Antibody Fv variants against HigB1

The target is the probable endoribonuclease HigB1 of Mycobacterium tuberculosis: MPPPDPAAMGTWKFFRASVDGRPVFKKEFDKLPDQARAALIVLMQRYLVGDLAAGSIKPIRGDILELRWHEANNHFRVLFFRWGQHPVALTAFYKNQQKTPKTKIETALDRQKIWKRAFGDTPPI

The starting Fv, numbered sequentially along each chain: VH: QVQLVQSGAEVKKPGASVKVSCKASGYTFTDYLINWMRQAPGQGLEWMGWILPRRGRTKYADKFQGRVTFTLDTSISTAYMELSRLRSDDTAVYYCARGDAKESPELDYWGQGTLVTVSS VL: DVVMTQSPLSLPVTLGQPASISCRSSQSENSWLIEYFLHWYLQKPGQSPQLLIYKVSNRFSGVPDRFSGSGSGTDFTLKISRVEAEDVGVYYCMQELNEYSTFGQGTKLEIK

Here is the predicted structure of the unmutated complex.
């Protein structure tokens, strides 16, 4: 498999409701334990270059994807979508249930709509 | 104990190629990235790129893209760096170092360095 | 490209006195992520570099507690509370971003 073209590679964006909005995703992310935050950041970098193990990403609903990490029985998730070449991180949480909570999925879908309204359906050229 | 042992010093002419080896021991070779750096005489450290032994995936610094190639022989836990079309300003000590493939790849153990001299 | 700027580049210090080295990243977007990838190395005379501090403030195994790191955003600091003769060498900060690493210019610490 050929390596991705560096000029075509996107960067992670992190949810806020408007250009000058509060850093909503970062505030949620900062609540996670240190080890989970570090591991998820590494997985985010690996995502950009197509170097994730099978099972690290799972489609959830619509075009919402779930980035997954766990340590023992503690499961941590980032819900995101592809905005052109750019993954947009919408919400981060500790998963204390077997299934992804419906409320988190609905939050991600709602934030995706808010993002597109504020920043456009596709990133600027 | 973790150890990275590099091949010996080399003297090359401009236009030639050099291949430096880095033999790892004391850990599971495929669990760690191998990074390559160089340091010209009297100068600071310069990152050249890395290779991930498990998958053979590489990253090259833009400056070296097209001139450098990283390879592996996992059967002997050895990484290689080959730099082609050498110039006099490629004279440097070349280092390998490992980084944890699972977390942030801080460079915790370094090879002893290999002096490559390119003389016109 | 990211540029890491160290200050000072030359640091003469009296034995037993504190020393402080700063490192600033030119990365403006997502600068809150830098703390996950900011490391310090020491290269003693005639030796390979060695890891000193990783992820801003974590001392690597065997590193004395007189070394400490701090910082956030784009600005980071390495401190030595009481400089000893064995601390002589060149100190480098390093940042990783999107699997691309960049070293600072180095700070040469000397006993005066």
């Amino acid at each position: 498999m050929p390596p991705p073209d560096p000029a075509a590679m996107g960067t992670w964006k992190f949810f806020r409701a408007s250009v000058d909005g509060r850093p909503v995703f970062k505030k949620e992310f900062d609540k996670l334990p240190d080890q989970a935050r570090a591991a998820l950041i590494v997985l985010m970098q690996r995502y950009l270059v197509g170097d994730l193990a099978a099972g690290s990403i799972k489609p959830i609903r619509g075009d919402i994807l779930e980035l997954r990490w766990h340590e023992a029985n503690n499961h941590f998730r980032v819900l995101f979508f592809r905005w052109g070449q750019h993954p947009v991180a919408l919400t981060a949480f500790y998963k204390n249930q077997q299934k992804t909570p419906k409320t988190k999925i609905e939050t991600a879908l709602d934030r995706q709509k808010i993002w597109k309204r504020a920043f456009g359906d596709t990133p600027p050229i | 104990q973790v150890q990275l042992v590099q091949s010996g010093a080399e003297v090359k002419k401009p236009g030639a190629s050099v291949k430096v080896s880095c033999k790892a021991s004391g850990y599971t070779f495929t669990d760690y990235l191998i990074n390559w750096m160089r340091q010209a005489p009297g100068q600071g450290l310069e990152w050249m790129g890395w290779i991930l032994p498990r998958r053979g995936r590489t990253k090259y610094a833009d400056k070296f893209q097209g001139r450098v190639t990283f390879t592996l022989d996992t059967s002997i836990s050895t990484a290689y760096m080959e730099l082609s079309r050498l110039r006099s300003d490629d004279t440097a000590v070349y280092y390998c170092a490992r980084g944890d493939a699972k977390e942030s790849p801080e460079l915790d153990y370094w090879g002893q360095g290999t002096l490559v001299t390119v003389s016109s | 490209d990211v540029v890491m700027t160290q200050s000072p580049l030359s640091l003469p210090v009296t034995l037993g006195q504190p020393a402080s080295i700063s490192c600033r990243s030119s990365q403006s977007e997502n600068s809150w992520l830098i703390e996950y990838f900011l490391h310090w190395y020491l290269q003693k005379p005639g030796q390979s570099p060695q890891l000193l501090i990783y992820k801003v403030s974590n001392r690597f195994s065997g590193v004395p507690d007189r070394f400490s790191g701090s910082g956030s955003g784009t600005d980071f600091t390495l401190k030595i509370s009481r400089v000893e003769a064995e601390d002589v060498g060149v100190y480098y900060c390093m940042q990783e971003l999107n699997e691309y690493s960049t070293f600072g210019q180095g700070t040469k610490l000397e006993i005066k």

All structures and binding changes here are computed predictions, not laboratory measurements.

1. Problem: Heavy-chain R55 in CDR-H2 forms a salt bridge with target D51, and light-chain E99 in CDR-L3 rests against target V49. Is R55->K with E99->T an upgrade or a downgrade? Solution: A large predicted upgrade, and both mutations enter the parent sequence. K55 hydrogen-bonds to the backbone of target G50, while T99 meets target Q45, L48 and V49. Removing a charge beside nonpolar residues may help, but neither mutation is tested alone.

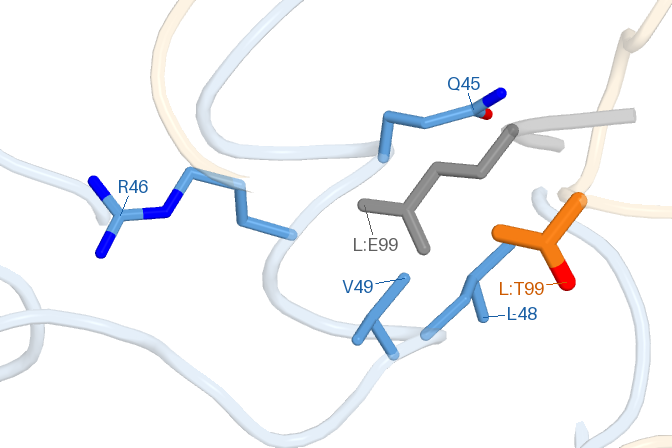
Light-chain E99->T near target Q45, L48 and V49, with the old side chain gray, the new one orange and target residues blue. Each close-up shows one of several predicted models, with close polar atoms joined by dashes; the text goes by what most predictions agree on, which may be fewer bonds.

2. Problem: Heavy-chain R57 in CDR-H2 lies against target P3, P6 and G50. Is the R57->Q variant a stronger binder? Solution: No, it is predicted to be weaker, so the parent sequence stands. Q57 keeps only the P6 contact, and a new salt bridge from heavy-chain K59 to target D5 does not compensate. A shorter, polar side chain may cover this surface less well.

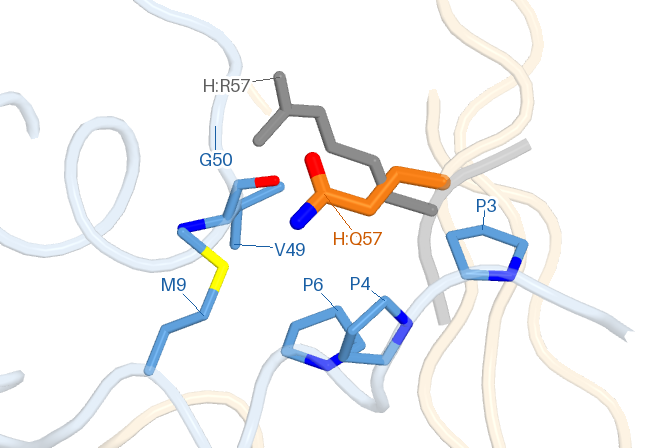
Heavy-chain R57->Q near target P3, P6 and G50.

3. Problem: Heavy-chain P105 in CDR-H3 has no consistent contact, while light-chain T99 touches target Q45, L48 and V49. Does P105->F with T99->A improve or worsen binding? Solution: It improves predicted binding, and both mutations are kept. F105 lies across target Q45, R46 and V49, and the backbone of A99 hydrogen-bonds to target Q45. The ring plausibly covers more of the helix, although either mutation could contribute.

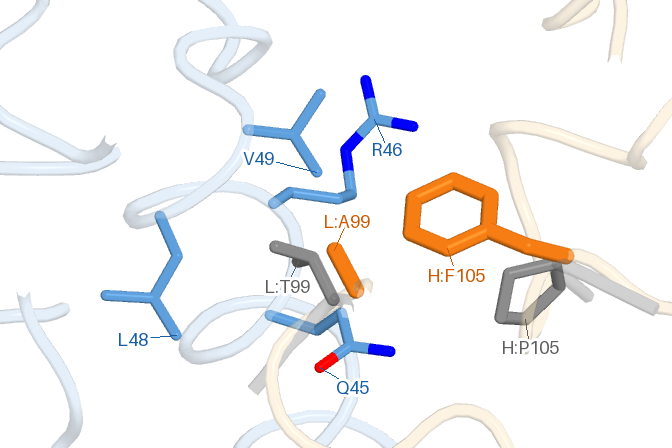
Heavy-chain P105->F and light-chain T99->A near target Q45, R46, L48 and V49.

4. Problem: Heavy-chain E103 in CDR-H3 only grazes target V42. Does E103->T leave binding better or worse than in the parent sequence? Solution: Better, as modelled, and it is carried forward. T103 still only grazes V42, while heavy-chain A101 trades its backbone hydrogen bond to target R46 for packing. These contacts do not explain the gain.

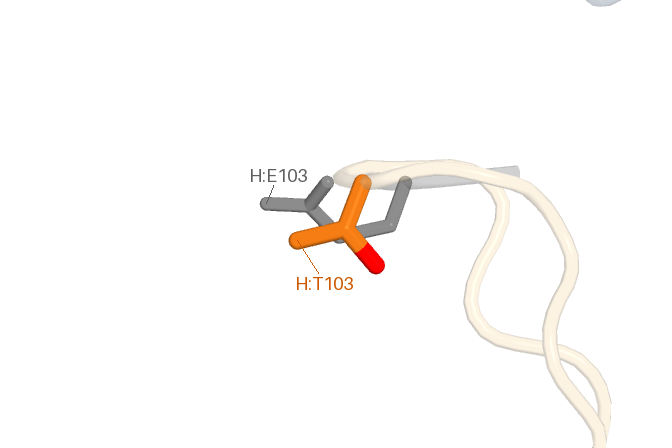
Heavy-chain E103->T, with no target residue close enough to draw.

5. Problem: Light-chain W32 in CDR-L1 sits against target F14, K26 and F29. Is W32->V an upgrade or a downgrade? Solution: A large predicted downgrade, so W32 stays. V32 touches target F14, F25, F29 and I41 but loses K26, and heavy-chain contacts shift too. A small branched side chain probably cannot replace a broad ring against the target's phenylalanines and lysine.

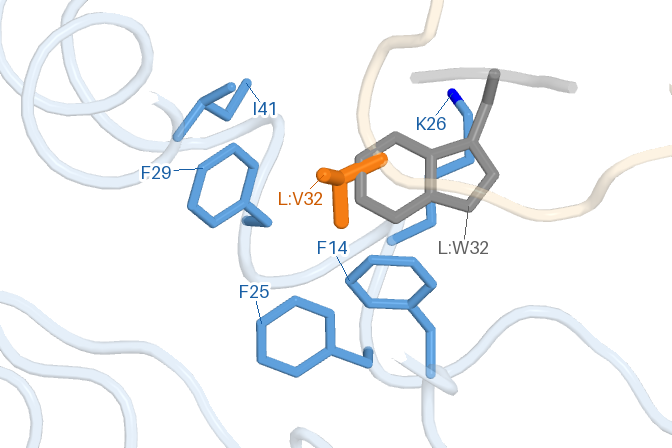
Light-chain W32->V near target F14, F25, K26, F29 and I41, with the old binder laid onto the new pose.

6. Problem: In CDR-H2, heavy-chain R54 forms a salt bridge with target D51, while R57 now touches target D5 and V49 and hydrogen-bonds to the target backbone at L48 and V49. Does R54->K with R57->I make a stronger binder? Solution: No, predicted binding is about the same, and neither is kept. K54 preserves the salt bridge, and I57 touches target P6. Isoleucine may suit that proline better than glutamine does, though the paired mutation clouds the comparison.

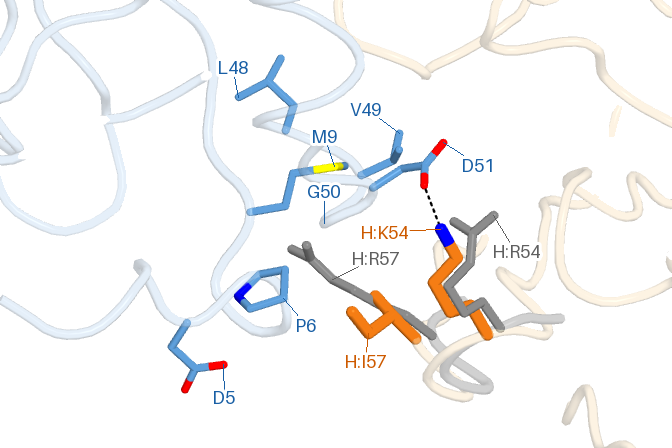
Heavy-chain R54->K and R57->I near target D5, P6, V49 and D51.

7. Problem: Heavy-chain A101 in CDR-H3 touches target R46, and light-chain W32 meets target F14, K26 and F29. Does A101->L with W32->F improve or worsen binding? Solution: Neither; the prediction is neutral, and the parent sequence stands. L101 reaches target D51, while F32 retains target K26 and F29. Keeping a ring may preserve what valine cannot.

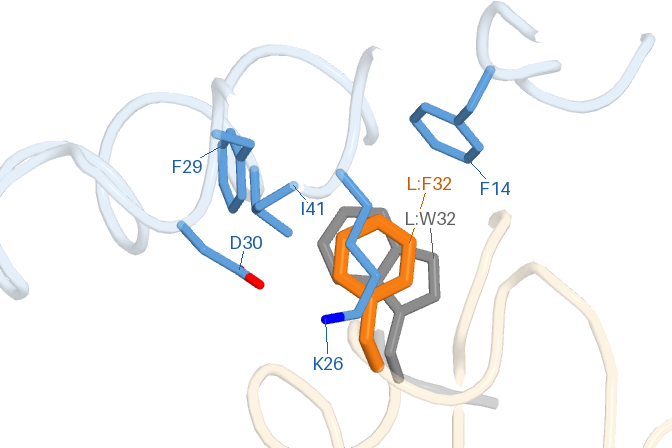
Light-chain W32->F near target F14, K26 and F29.

8. Problem: Heavy-chain A101 rests on target R46, and the backbone of light-chain E96 in CDR-L3 hydrogen-bonds to target Q45. Does A101->T with E96->N leave binding better or worse? Solution: Neither; computed binding is about equal, and both are set aside. T101 adds a hydrogen bond to target D51 without evident benefit. N96 keeps the bond to Q45, presumably because a backbone contact depends little on the side chain.

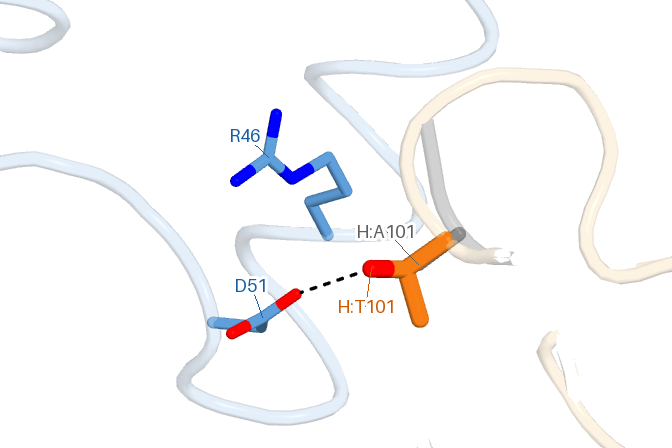
Heavy-chain A101->T near target R46 and D51.

9. Problem: In CDR-L1, light-chain N30 touches target F14, and light-chain Y36 lies on target A38 and I41. Is N30->D with Y36->F an upgrade or a downgrade? Solution: Neither; it is a predicted sideways move and is not adopted. Light-chain D30 only brushes F14, while F36 keeps both contacts, suggesting that the tyrosine hydroxyl is dispensable.

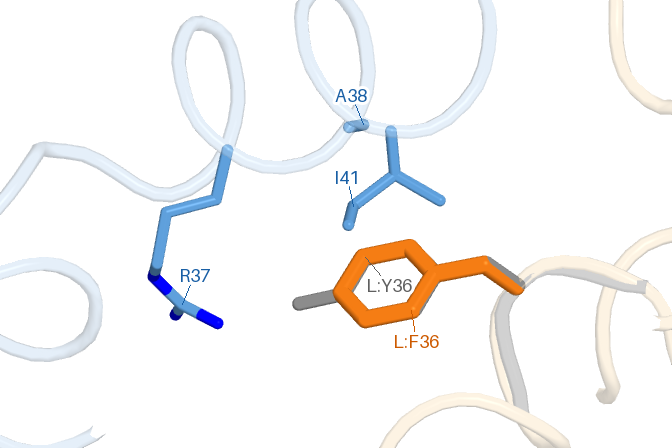
Light-chain Y36->F near target R37, A38 and I41.

10. Problem: Light-chain N30 contacts target F14, while light-chain N98 in CDR-L3 touches target T11 and L48 and bonds through its backbone to target Q45. Does N30->D with N98->S make a stronger binder? Solution: No, it is expected to bind about as well, so the parent sequence stands. The contacts with target F14, T11 and Q45 survive, which may be why losing L48 costs little.

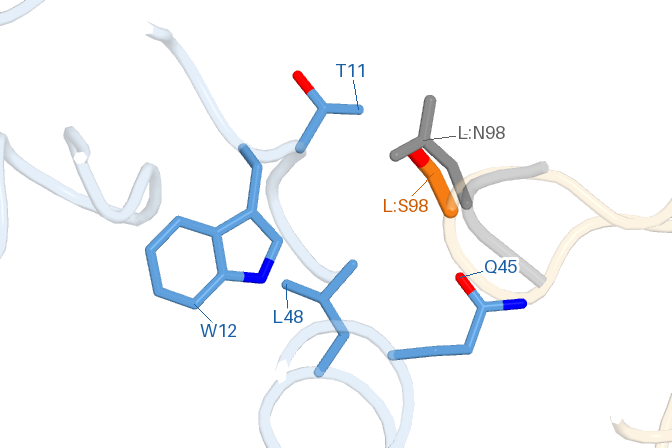
Light-chain N98->S near target T11, Q45 and L48.

11. Problem: Light-chain N98 again starts against target T11, Q45 and L48. Does N98->H improve or worsen binding? Solution: Neither; it looks neutral in the prediction and is not kept. H98 makes the same contacts, including the backbone hydrogen bond, so the position seems to accept polar side chains of different sizes.

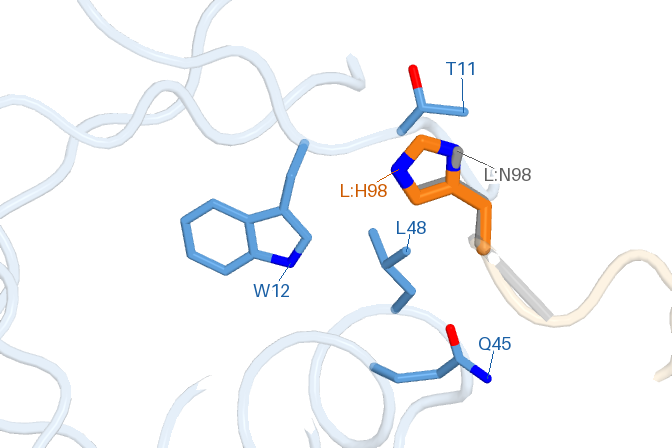
Light-chain N98->H near target T11, Q45 and L48.

12. Problem: Heavy-chain K102 in CDR-H3 skims target V42 and R46, and light-chain L33 in CDR-L1 nestles against target F14 and I41. Does K102->D with L33->D leave binding better or worse? Solution: Far worse, as modelled, and both are dropped. D102 forms a salt bridge with target R46 and D33 with target K26, but D33 loses the leucine's packing and approaches the like charge of target D30. Putting a charge at this hydrophobic patch probably outweighs both bridges, though the mutations are not separated.

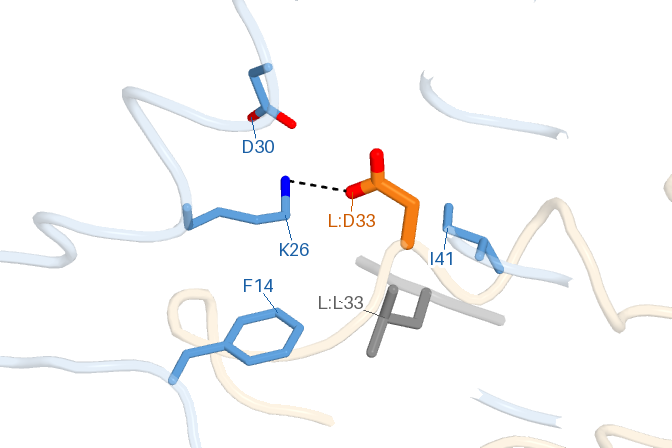
Light-chain L33->D near target F14, K26, D30 and I41.

13. Problem: Light-chain W32 contacts target F14, K26 and F29. Is W32->F alone an upgrade or a downgrade? Solution: Neither; the prediction is a sideways move, and W32 stays. F32 holds target F14 and K26. Taken with steps 5 and 7, this suggests that the position needs an aromatic ring reaching K26, though not necessarily tryptophan's.

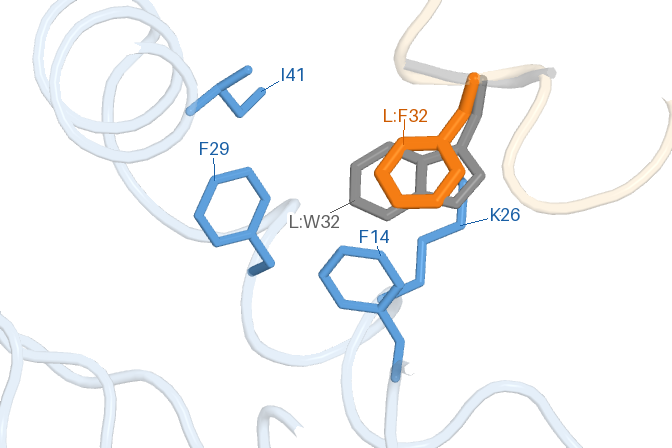
Light-chain W32->F near target F14, K26, F29 and I41.

14. Problem: Heavy-chain F105 covers target Q45, R46 and V49, and light-chain F37 in CDR-L1 covers target I41, V42 and Q45. Does F105->Q with F37->Y make a stronger binder? Solution: No, it is predicted to be weaker, and neither is kept. Q105 makes only glancing contact, while Y37 hydrogen-bonds to the backbone of target I41 but loses V42. Reduced packing along the helix is the likely cost, and either mutation could be responsible.

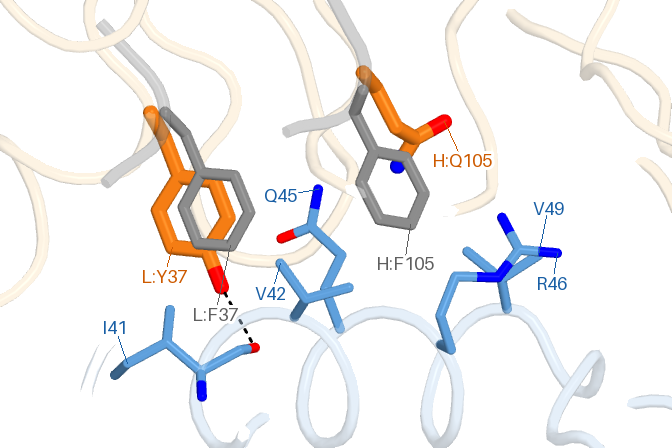
Heavy-chain F105->Q and light-chain F37->Y near target I41, V42, Q45, R46 and V49.

15. Problem: Heavy-chain W50 in CDR-H2 touches target M9 and V49, and light-chain N98 meets target T11, Q45 and L48. Does W50->M with N98->L improve or worsen binding? Solution: It greatly worsens predicted binding, so the parent sequence stands. M50 loses target M9, L98 loses target T11, and heavy-chain F105 slips off target V49. The tolerance at position 98 points toward the missing tryptophan, but leucine is the only nonpolar residue tried there and may share the blame.

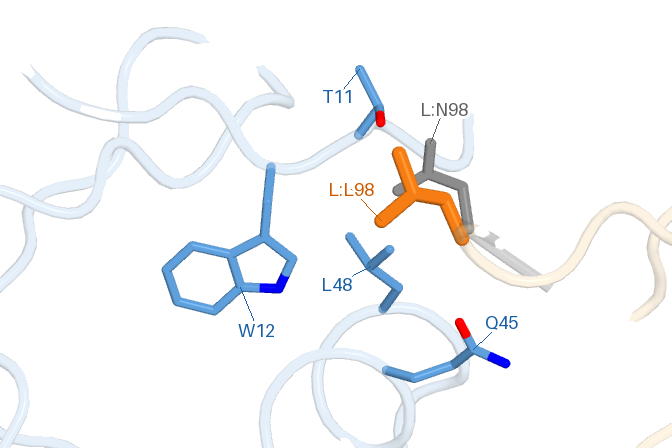
Light-chain N98->L near target T11, Q45 and L48.

The best design is the one from step 4, carrying heavy-chain R55->K, E103->T and P105->F and light-chain E99->A. It is predicted to bind far better than the start, with a confidently modelled interface.

Its sequence is: VH: QVQLVQSGAEVKKPGASVKVSCKASGYTFTDYLINWMRQAPGQGLEWMGWILPRKGRTKYADKFQGRVTFTLDTSISTAYMELSRLRSDDTAVYYCARGDAKTSFELDYWGQGTLVTVSS VL: DVVMTQSPLSLPVTLGQPASISCRSSQSENSWLIEYFLHWYLQKPGQSPQLLIYKVSNRFSGVPDRFSGSGSGTDFTLKISRVEAEDVGVYYCMQELNAYSTFGQGTKLEIK

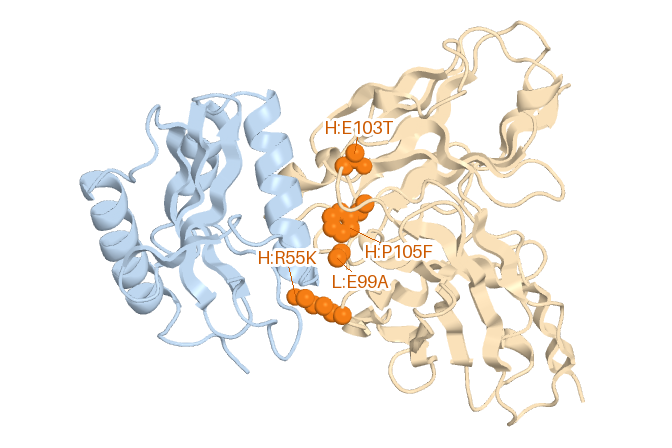
The final complex, with the target pale blue, the binder pale orange and side chains that differ from the start as orange spheres.

What does HigB1 want from a binder? The predictions favor hydrophobic cover over two areas. Around target F14, K26, F29 and I41, they favor an aromatic ring at light-chain 32 and a nonpolar residue such as leucine at 33. Along the target helix from A38 to V49, they favor keeping the rings at light-chain 36 and 37 and heavy-chain 50 and 105, although that evidence comes from paired mutations.

In the best model, basic side chains at heavy-chain 54 and 55 pair with target D51 and D5, and arginine is preferred to glutamine at heavy-chain 57. Light-chain 96, 98 and 99 hold target Q45 through their backbones and allow some side-chain variety. The predictions argue against replacing the contacting rings with nonaromatic side chains, or giving up hydrophobic packing for a salt bridge, especially with an acid near target D30.